# Antibody replacements against a beta-galactosidase domain

The target is the C-terminal domain of a Streptomyces beta-galactosidase: MTGPYAGHRDVETAHRVTPDGTTLLFLLNHGARAAHLTAHAPAADLLTGKRVERGDALPLGPRSVAVLRLQ

The starting antibody Fv, numbered sequentially along each chain, is: VH: QVQLQESGPGLVKPSETLSLTCTVSGGSISGIAYLDGWIRQPPGKGLEWIGSILSSGRTYYNPSLKSRVTISVDTSKNQFSLKMNSMTAADTAVYYCARGFAAINLDTGVVLRVIFLYWGQGTLVTVSS VL: QSALTQPPSVSGAPGQRVAISCTGSSAYIGADKYVHWYQQLPRTAPKLLIYGSNSRESGVPDRFSGSQSGTSASLVITGLQPEDEADYFCQSFDSSVGVAVFGTGTKVTVL

In silico complex, binder last:
């Protein structure tokens, strides 16, 4: 597995490009422990509005899903 | 691009069952975070969520409507559907299908937060004798 | 009575500022409870405008902003334009019972 989040064994990633050219990033943590990700691009969580910049901590709880709009 | 289109009758008699279908094009019906559903709007009034379905088949319903609503998915046709029994004049409304996304706890299956990103154009359903 | 209450209408002249409140209980607005805003232009479907209480959807002008404090959320339009005349709805979710709720709706009129 390659890609910016490939170092996290239990974290699955998926991308969808929307018609306006933005990308939705789906992060799924299948593990029993929190995943301590680092954001590789500016993004906003579609459900919480929380924003991250490249290099910011991006914690993903155990067995949790996040849906991010890449900025 | 993802597009949603409602189809079904525009006129339903009192006490009969409404049956509507939403066809999804430009994208798959399947997705772990997808929460597809139905929202209605009586003429001149606000929006009322009816219910939604995950790609797993798990359903969530407005408690005030739950006893007479069934939502289902047909992945082979890229469609999801609404059935609502015992229609009355108070059920006259524009019915929208919508694709939402959900934050989910994967262990419990509990949906924590939802948003509705893509909407169909809506279809008017009139309940009249 | 809806769990999310909005004023029925607000109005302003072009260029002015209008604000729309969305008030609920802590089941709907508060810590870890986020509010989304939808714009419904006349005779059209609603479309997402603000998500997560304060983030603009793609293509939404920066004259639209959202915020949340306590058990209330707010949508603000500055520099009001004629095309902003629409109905606006807030939306939240009560995860304890699995219920999505829309606010009562606000009609914005541009004078």
């Amino acid at each position: 597995m390659t890609g910016p989040y490939a170092g996290h064994r239990d974290v699955e990633t998926a991308h969808r490009v929307t018609p306006d050219g933005t990308t939705l990033l789906f992060l799924l943590n299948h593990g029993a422990r929190a995943a301590h990700l680092t954001a590789h691009a500016p993004a906003a969580d579609l459900l919480t509005g929380k924003r991250v910049e490249r290099g910011d901590a991006l914690p993903l709880g155990p067995r949790s899903v996040a849906v991010l709009r890449l900025q | 691009q993802v597009q949603l289109q409602e189809s079904g009758p525009g006129l339903v008699k009192p006490s009969e069952t409404l049956s509507l279908t939403c066809t999804v094009s430009g994208g798959s019906i399947s997705g772990i975070a997808y929460l597809d559903g139905w929202i209605r709007q009586p003429p001149g009034k606000g929006l009322e969520w009816i219910g939604s379905i995950l790609s797993s088949g798990r359903t969530y319903y407005n408690p005030s409507l739950k006893s007479r609503v069934t939502i289902s998915v047909d992945t082979s046709k890229n469609q999801f559907s609404l059935k609502m029994n015992s229609m009355t004049a108070a059920d006259t409304a524009v019915y929208y299908c919508a694709r939402g996304f959900a934050a989910i706890n994967l262990d419990t299956g509990v949906v924590l937060r939802v948003i509705f990103l893509y909407w169909g154009q809506g279809t008017l359903v009139t309940v009249s004798s | 009575q809806s769990a999310l209450t909005q004023p029925p209408s607000v109005s302003g002249a072009p260029g002015q500022r209008v604000a729309i409140s969305c008030t609920g209980s802590s089941a709907y607005i508060g810590a870890d409870k986020y509010v989304h805003w939808y714009q419904q232009l006349p005779r059209t479907a609603p479309k997402l405008l603000i998500y997560g209480s304060n983030s603009r959807e793609s293509g939404v002008p920066d004259r639209f902003s959202g915020s949340q404090s306590g058990t209330s959320a707010s949508l603000v339009i500055t520099g009001l334009q004629p095309e902003d005349e629409a109905d606006y709805f807030c939306q939240s979710f009560d995860s304890s019972v699995g219920v999505a709720v829309f606010g009562t709706g606000t009609k914005v009129t541009v004078l």

All structures and binding outcomes here are computed predictions, and none has been measured.

## Light Tyr34→Arg

Problem: What does light Tyr34→Arg, in CDR-L1, do to predicted affinity?

Solution: It lowers it. Tyrosine rests against target Thr48, while the arginine candidate has no reliably modelled complex. A flexible, charged chain may be a poor substitute for the ring. The starting design remains the parent, the best so far.

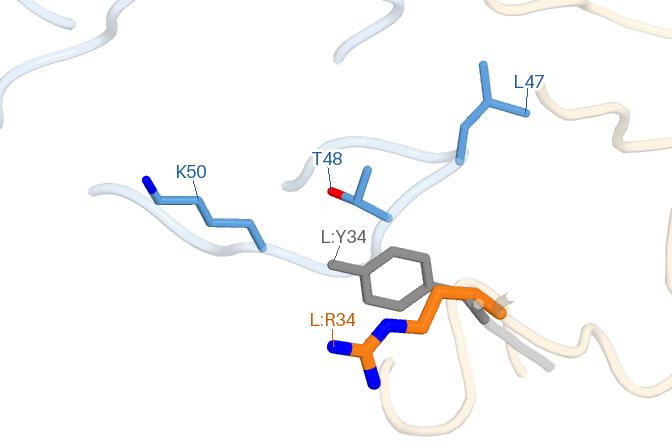
Light Tyr34→Arg near target Leu47, Thr48 and Lys50, with the old side chain gray, the new one orange and the target's residues blue. In every panel, a dashed line is a polar contact in that particular model; only those that persist from model to model count as bonds in the text.

## Heavy Ile104→Phe

Problem: Is heavy Ile104→Phe, in CDR-H3, expected to make the antibody stick better?

Solution: Yes, predicted binding improves. Isoleucine only grazes target Arg63, Ser64 and Val65, whereas phenylalanine packs against Val65, probably because the larger ring reaches that nonpolar surface. Heavy Leu106 also gains target His30, while heavy Ile115 loses target Leu46. This candidate becomes the parent.

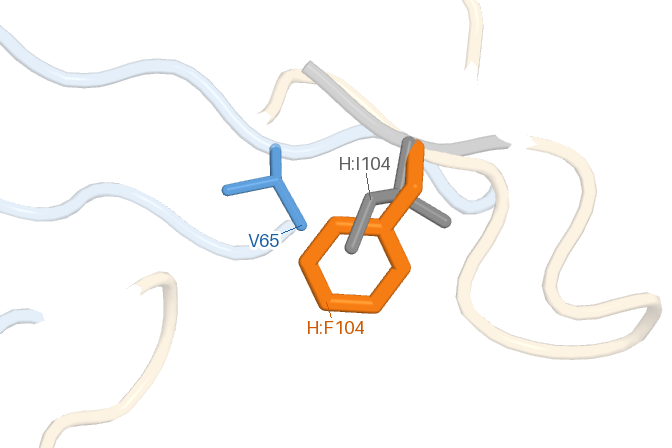
Heavy Ile104→Phe beside target Val65.

## Heavy Ala103→Arg

Problem: Is predicted binding increased, decreased or unchanged by heavy Ala103→Arg in CDR-H3?

Solution: It is greatly decreased. Alanine lightly touches target Leu47 and Val65. Arginine adds a hydrogen bond to the Val65 backbone, but heavy Tyr34 loses its packing on target Phe26. The bond probably cannot repay the cost of fitting a bulky charge among nonpolar residues. The parent stays.

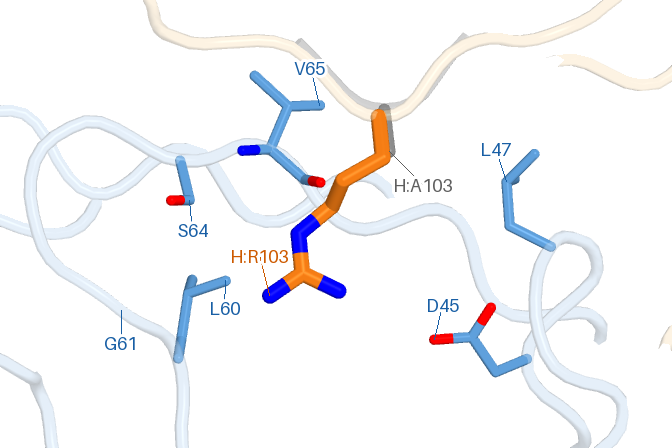
Heavy Ala103→Arg among target Asp45, Leu47, Ser64 and Val65.

## Heavy Val114→Leu

Problem: How does heavy Val114→Leu, in CDR-H3, affect computed affinity?

Solution: It leaves it about the same. Either side chain just brushes target Leu47, so the extra carbon seems to find little to bury. Heavy Ile115 regains target Leu46, while heavy Phe101 loses target Val67. Valine is kept.

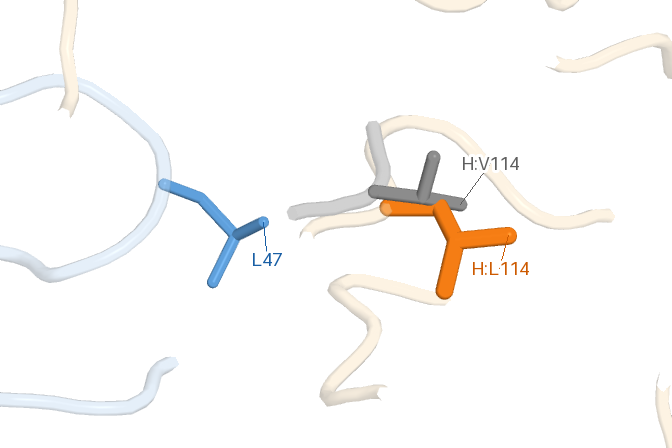
Heavy Val114→Leu near target Leu47.

## Heavy Leu106→Arg

Problem: Does heavy Leu106→Arg, in CDR-H3, strengthen binding in the model?

Solution: No, predicted binding is much worse. Leucine packs against target Leu28, His30, Arg63 and Val65, and its backbone hydrogen-bonds to that of Arg63. Arginine keeps the backbone bond and the Val65 contact and hydrogen-bonds to His30, but gives up the other packing. Lost nonpolar contact and a positive charge near Arg63 are plausible causes. Leucine stays.

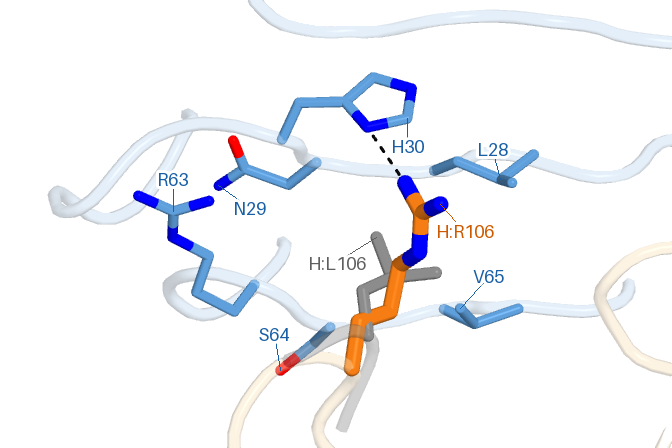
Heavy Leu106→Arg among target Leu28, His30, Arg63 and Val65.

## Light Ser55→Asp

Problem: With light Ser55→Asp in CDR-L2, does expected binding rise, fall or hold?

Solution: It falls sharply. Serine hydrogen-bonds to the backbone of target Gly49, and the aspartate candidate cannot be placed with confidence. Serine can donate a hydrogen bond and charged aspartate cannot, which may matter more than any attraction to target Lys50 and Arg51. The parent stands.

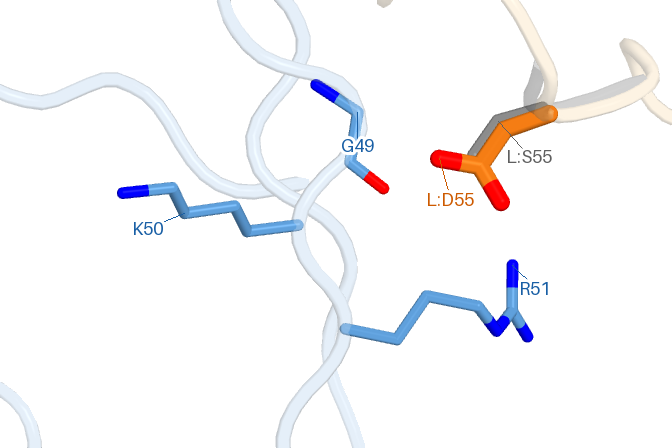
Light Ser55→Asp, laid onto the parent's pose, near target Gly49, Lys50 and Arg51.

## Heavy Arg113→Ala

Problem: What happens to predicted affinity with heavy Arg113→Ala in CDR-H3?

Solution: It drops. Arginine lies against target Leu47 and Thr48, while alanine touches only Leu47, suggesting that reach matters. Heavy Tyr118 gains packing on target Pro19 and light Ser58 a hydrogen bond to target Asp20, apparently without making up the loss. Arginine is kept.

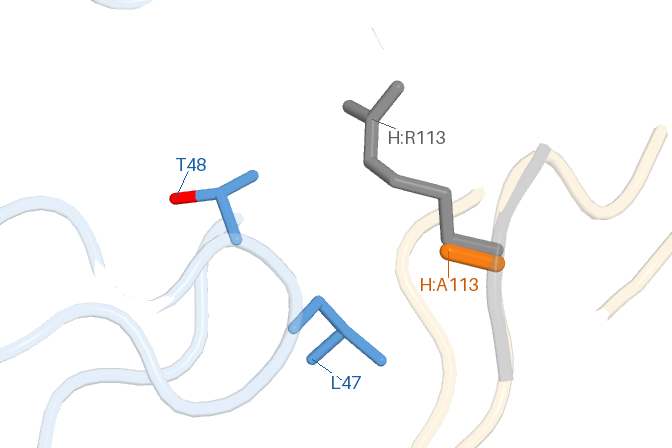
Heavy Arg113→Ala beside target Leu47 and Thr48.

## Light Gly52→Ser

Problem: Should light Gly52→Ser, in CDR-L2, give a tighter predicted complex?

Solution: No, predicted binding is far weaker. Glycine skims the target loop at Leu47, Thr48 and Gly49, and serine yields no dependable binding arrangement. There may be no room for a side chain, or the CDR may need a backbone shape that favors glycine. The parent stays.

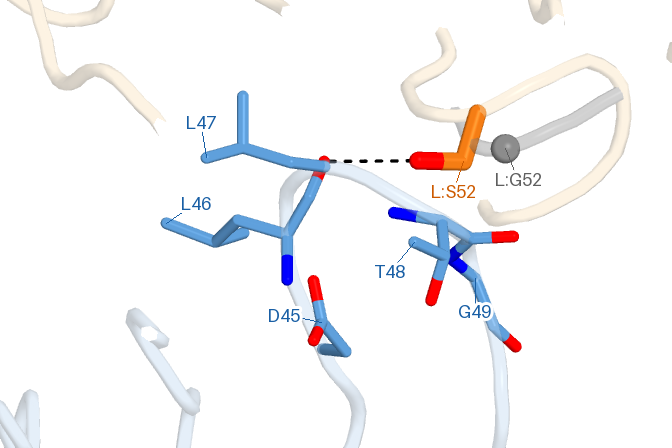
Light Gly52→Ser near the target stretch from Asp45 to Gly49.

## Heavy Ile32→Tyr

Problem: Does heavy Ile32→Tyr, in CDR-H1, increase modelled binding, decrease it or leave it unchanged?

Solution: It increases it. Isoleucine packs only on target Leu28, while tyrosine also covers Glu12, Ala14, Arg16 and Phe26. A broad ring with a polar tip seems to suit these strands, where nonpolar and charged residues meet. Heavy Tyr118 also picks up target Pro19, and light Ser58 hydrogen-bonds to target Asp20. This candidate is the new parent.

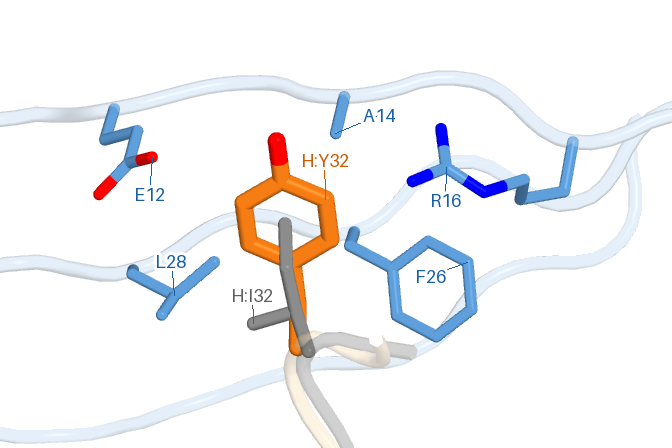
Heavy Ile32→Tyr against target Glu12, Ala14, Arg16, Phe26 and Leu28.

## Heavy Leu106→Lys and heavy Ile115→Gly

Problem: What do heavy Leu106→Lys and heavy Ile115→Gly, both in CDR-H3, do to computed affinity?

Solution: They lower it greatly, and no trustworthy complex emerges. In the parent, heavy Leu106 sits among target Leu28, His30, Arg63 and Val65, and heavy Ile115 covers target Leu47. Lysine brings a positive charge, as arginine did, while glycine removes a nonpolar side chain. Either could be responsible, and neither is kept.

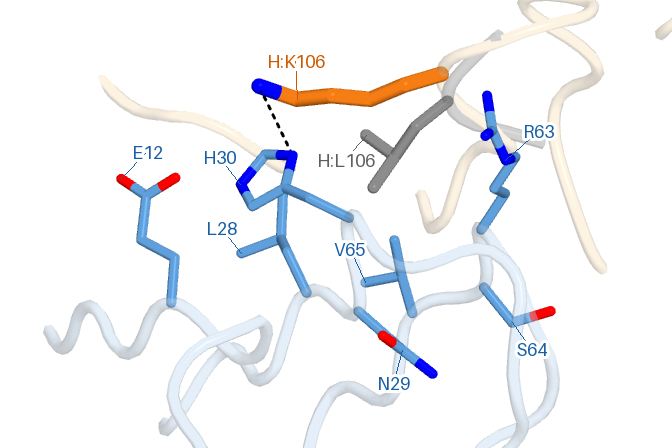
Heavy Leu106→Lys near target Leu28, His30, Arg63 and Val65.

## Heavy Asp107→Ile and light Tyr51→Phe

Problem: Are heavy Asp107→Ile in CDR-H3 and light Tyr51→Phe in the framework together predicted to help binding?

Solution: Yes, predicted binding improves. Isoleucine gives up aspartate's salt bridge to target Arg63 but still packs on that residue. Phenylalanine keeps tyrosine's contacts with target Ala44, Asp45, Leu46 and Gly49. Heavy Gln1 and Tyr118 lose target Pro19, and heavy Tyr32 loses target Glu12.

These contacts do not explain the gain. Burying less polar surface may help, but neither replacement can be credited alone. Both pass into the new parent.

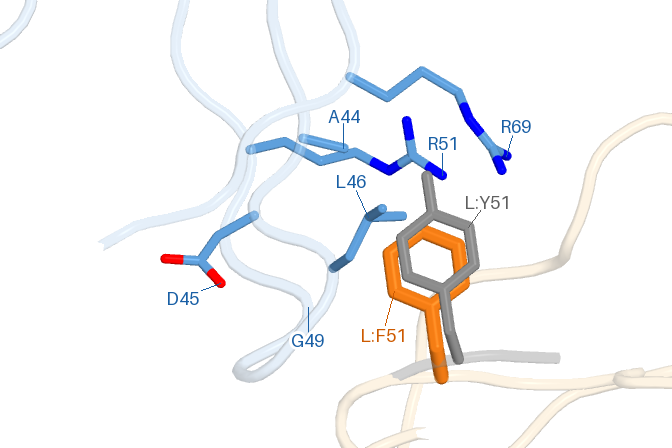
Light Tyr51→Phe beside target Ala44, Asp45, Leu46 and Gly49.

## Heavy Phe101→Arg and light Phe51→Tyr

Problem: Is expected binding higher, lower or unchanged with heavy Phe101→Arg in CDR-H3 and light Phe51→Tyr in the framework?

Solution: It is much lower, and the antibody's placement becomes uncertain. Heavy Phe101 ordinarily sits on target Leu24, Phe26, Leu46 and Val67, a hydrophobic patch ill suited to a charge. Earlier parents accommodate light Tyr51 against target Ala44, Asp45, Leu46 and Gly49, so arginine is the likelier cause, though it is not tested alone. The parent stays.

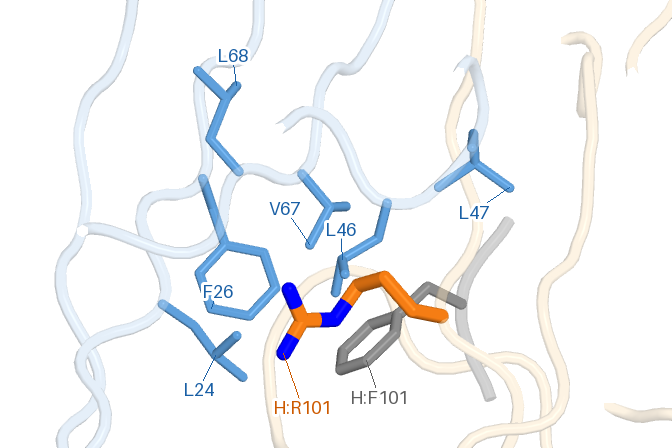
Heavy Phe101→Arg, laid onto the parent's pose, among target Leu24, Phe26, Leu46 and Val67.

## Heavy Ile115→Leu and light Phe51→Arg

Problem: How does predicted affinity respond to heavy Ile115→Leu in CDR-H3 with light Phe51→Arg in the framework?

Solution: It falls steeply, with no convincing model of the complex. Leucine reshapes the side chain covering target Leu47. Arginine replaces the ring on target Ala44, Asp45, Leu46 and Gly49, bringing a positive charge near target Arg51 and Arg69. That is the harsher chemical change, but the effects cannot be separated. Both replacements are dropped.

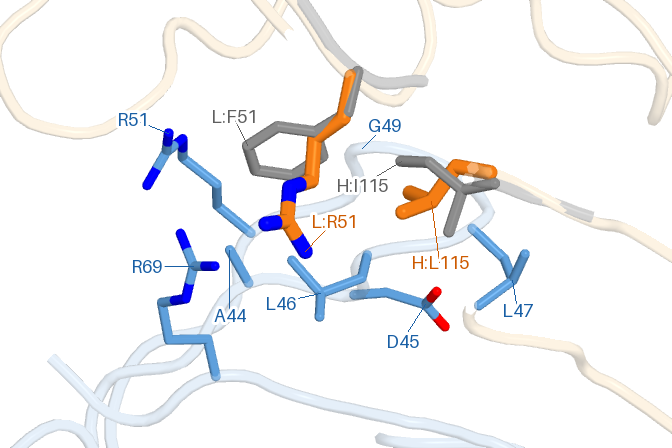
Light Phe51→Arg and heavy Ile115→Leu, laid onto the parent's pose, near target Asp45, Leu46, Leu47, Arg51 and Arg69.

## Heavy Arg113→Leu

Problem: Does heavy Arg113→Leu, in CDR-H3, improve the modelled grip on the target?

Solution: No, predicted binding is far worse. Like alanine, leucine keeps target Leu47 and loses Thr48, again suggesting that arginine's length matters. Heavy Phe101 also loses target Leu46, and light Ser55 its hydrogen bond to target Arg51. Arginine stays.

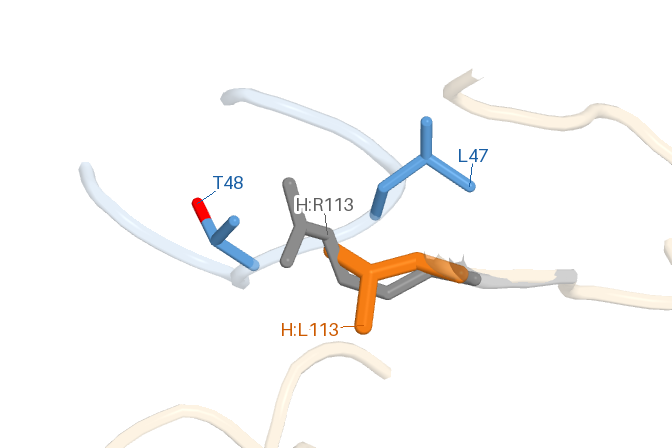
Heavy Arg113→Leu beside target Leu47 and Thr48.

## Heavy Ala102→Ile

Problem: Does computed binding go up, go down or stay level with heavy Ala102→Ile in CDR-H3?

Solution: It goes down markedly. Both residues only graze target Val65 and Val67, and heavy Tyr34 even gains target Leu24, so the contacts offer no explanation. The branched side chain might strain the CDR. Alanine is kept.

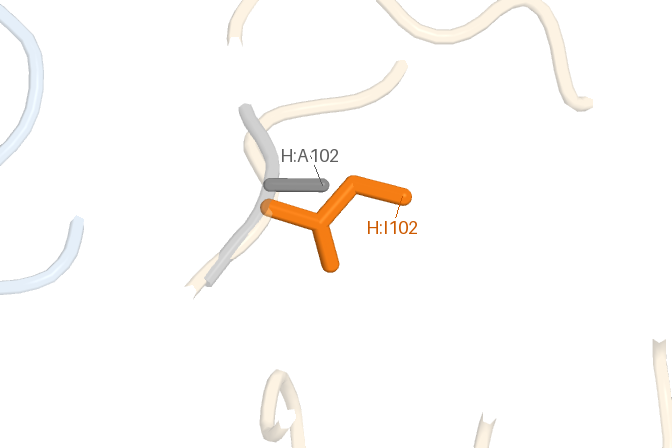
Heavy Ala102→Ile, with no target residue close enough to be drawn.

## Heavy Ala102→Gly and light Tyr34→Ala

Problem: What do heavy Ala102→Gly in CDR-H3 and light Tyr34→Ala in CDR-L1 do to expected affinity?

Solution: They reduce it. Glycine still skims target Val65 and Val67, and now Leu47, while light Ala34 still touches target Thr48. Heavy Gln1, Tyr32 and Ala103 gain target Pro19, Glu12 and Leu47 respectively, but heavy Phe101 loses target Leu46 and light Phe51 loses target Gly49. A looser CDR or the missing ring could be responsible. The parent stands.

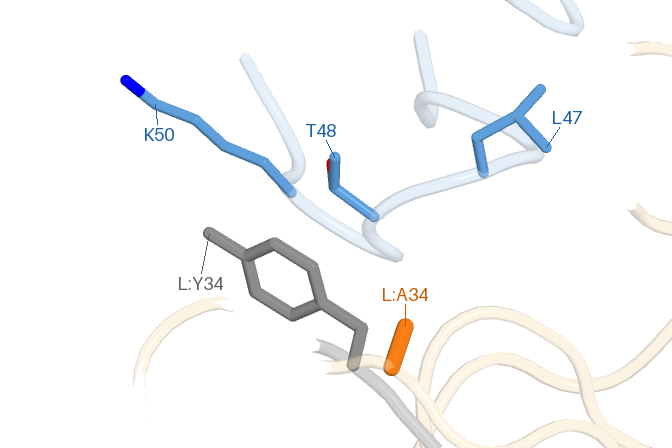
Light Tyr34→Ala near target Leu47, Thr48 and Lys50.

## Heavy Phe104→Ile

Problem: Is heavy Phe104→Ile, in CDR-H3, predicted to make this parent bind better?

Solution: No, predicted binding is much weaker. Packing on target Val65 gives way to glancing contact with Arg63, Ser64 and Val65, although heavy Gln1 regains target Pro19. This reversal supports the ring's value in a later parent too. Phenylalanine stays.

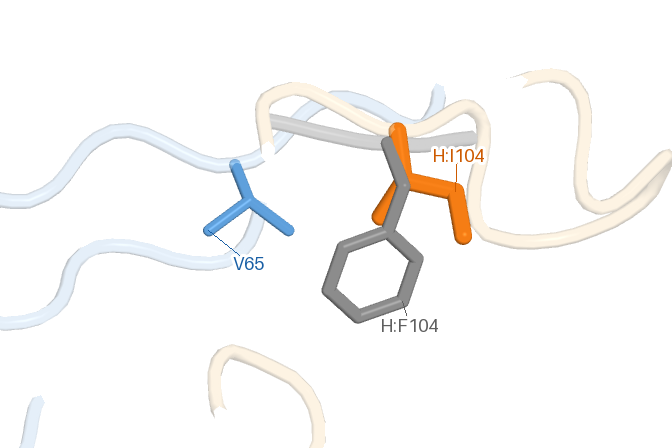
Heavy Phe104→Ile beside target Val65.

## The resulting design

The best design carries heavy Ile32→Tyr, Ile104→Phe and Asp107→Ile, with light Tyr51→Phe. Its interface is modelled confidently, and it is predicted to bind far better than the start.

Its sequence is: VH: QVQLQESGPGLVKPSETLSLTCTVSGGSISGYAYLDGWIRQPPGKGLEWIGSILSSGRTYYNPSLKSRVTISVDTSKNQFSLKMNSMTAADTAVYYCARGFAAFNLITGVVLRVIFLYWGQGTLVTVSS VL: QSALTQPPSVSGAPGQRVAISCTGSSAYIGADKYVHWYQQLPRTAPKLLIFGSNSRESGVPDRFSGSQSGTSASLVITGLQPEDEADYFCQSFDSSVGVAVFGTGTKVTVL

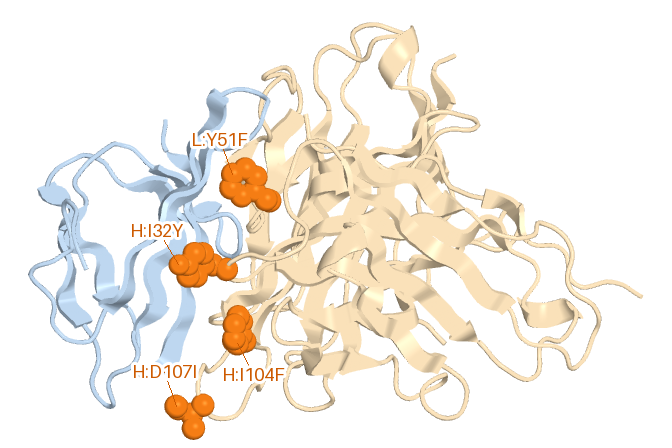
The final complex, with the target pale blue, the antibody pale orange and the side chains that differ from the start as orange spheres.

## What this target wants

The predictions favor aromatic and aliphatic side chains over the target's strands. Heavy Tyr32 covers target Ala14, Phe26 and Leu28, with heavy Ala33 and Tyr34 also on Phe26. Heavy Phe101 sits on the hydrophobic patch around target Leu24 and Val67, heavy Phe104 on Val65, and heavy Leu106 between Leu28 and Arg63, to which it also makes a backbone hydrogen bond. The neighboring salt bridge appears dispensable, at least when heavy Ile107 accompanies light Phe51.

Around the target loop from Leu46 to Thr48, the favored design has a long arginine at heavy 113, nonpolar heavy Ile115, and rings at light 34, 36 and 51. Light Ser55 hydrogen-bonds to target Gly49 and Arg51, and light Glu57 forms a salt bridge with target Arg69.

The predictions favor keeping heavy 102 and 103 as alanine and light 52 as glycine. They disfavor shortening heavy Arg113, putting an acid at light 55, and bringing positive charges onto nonpolar patches, even when a new hydrogen bond comes with them.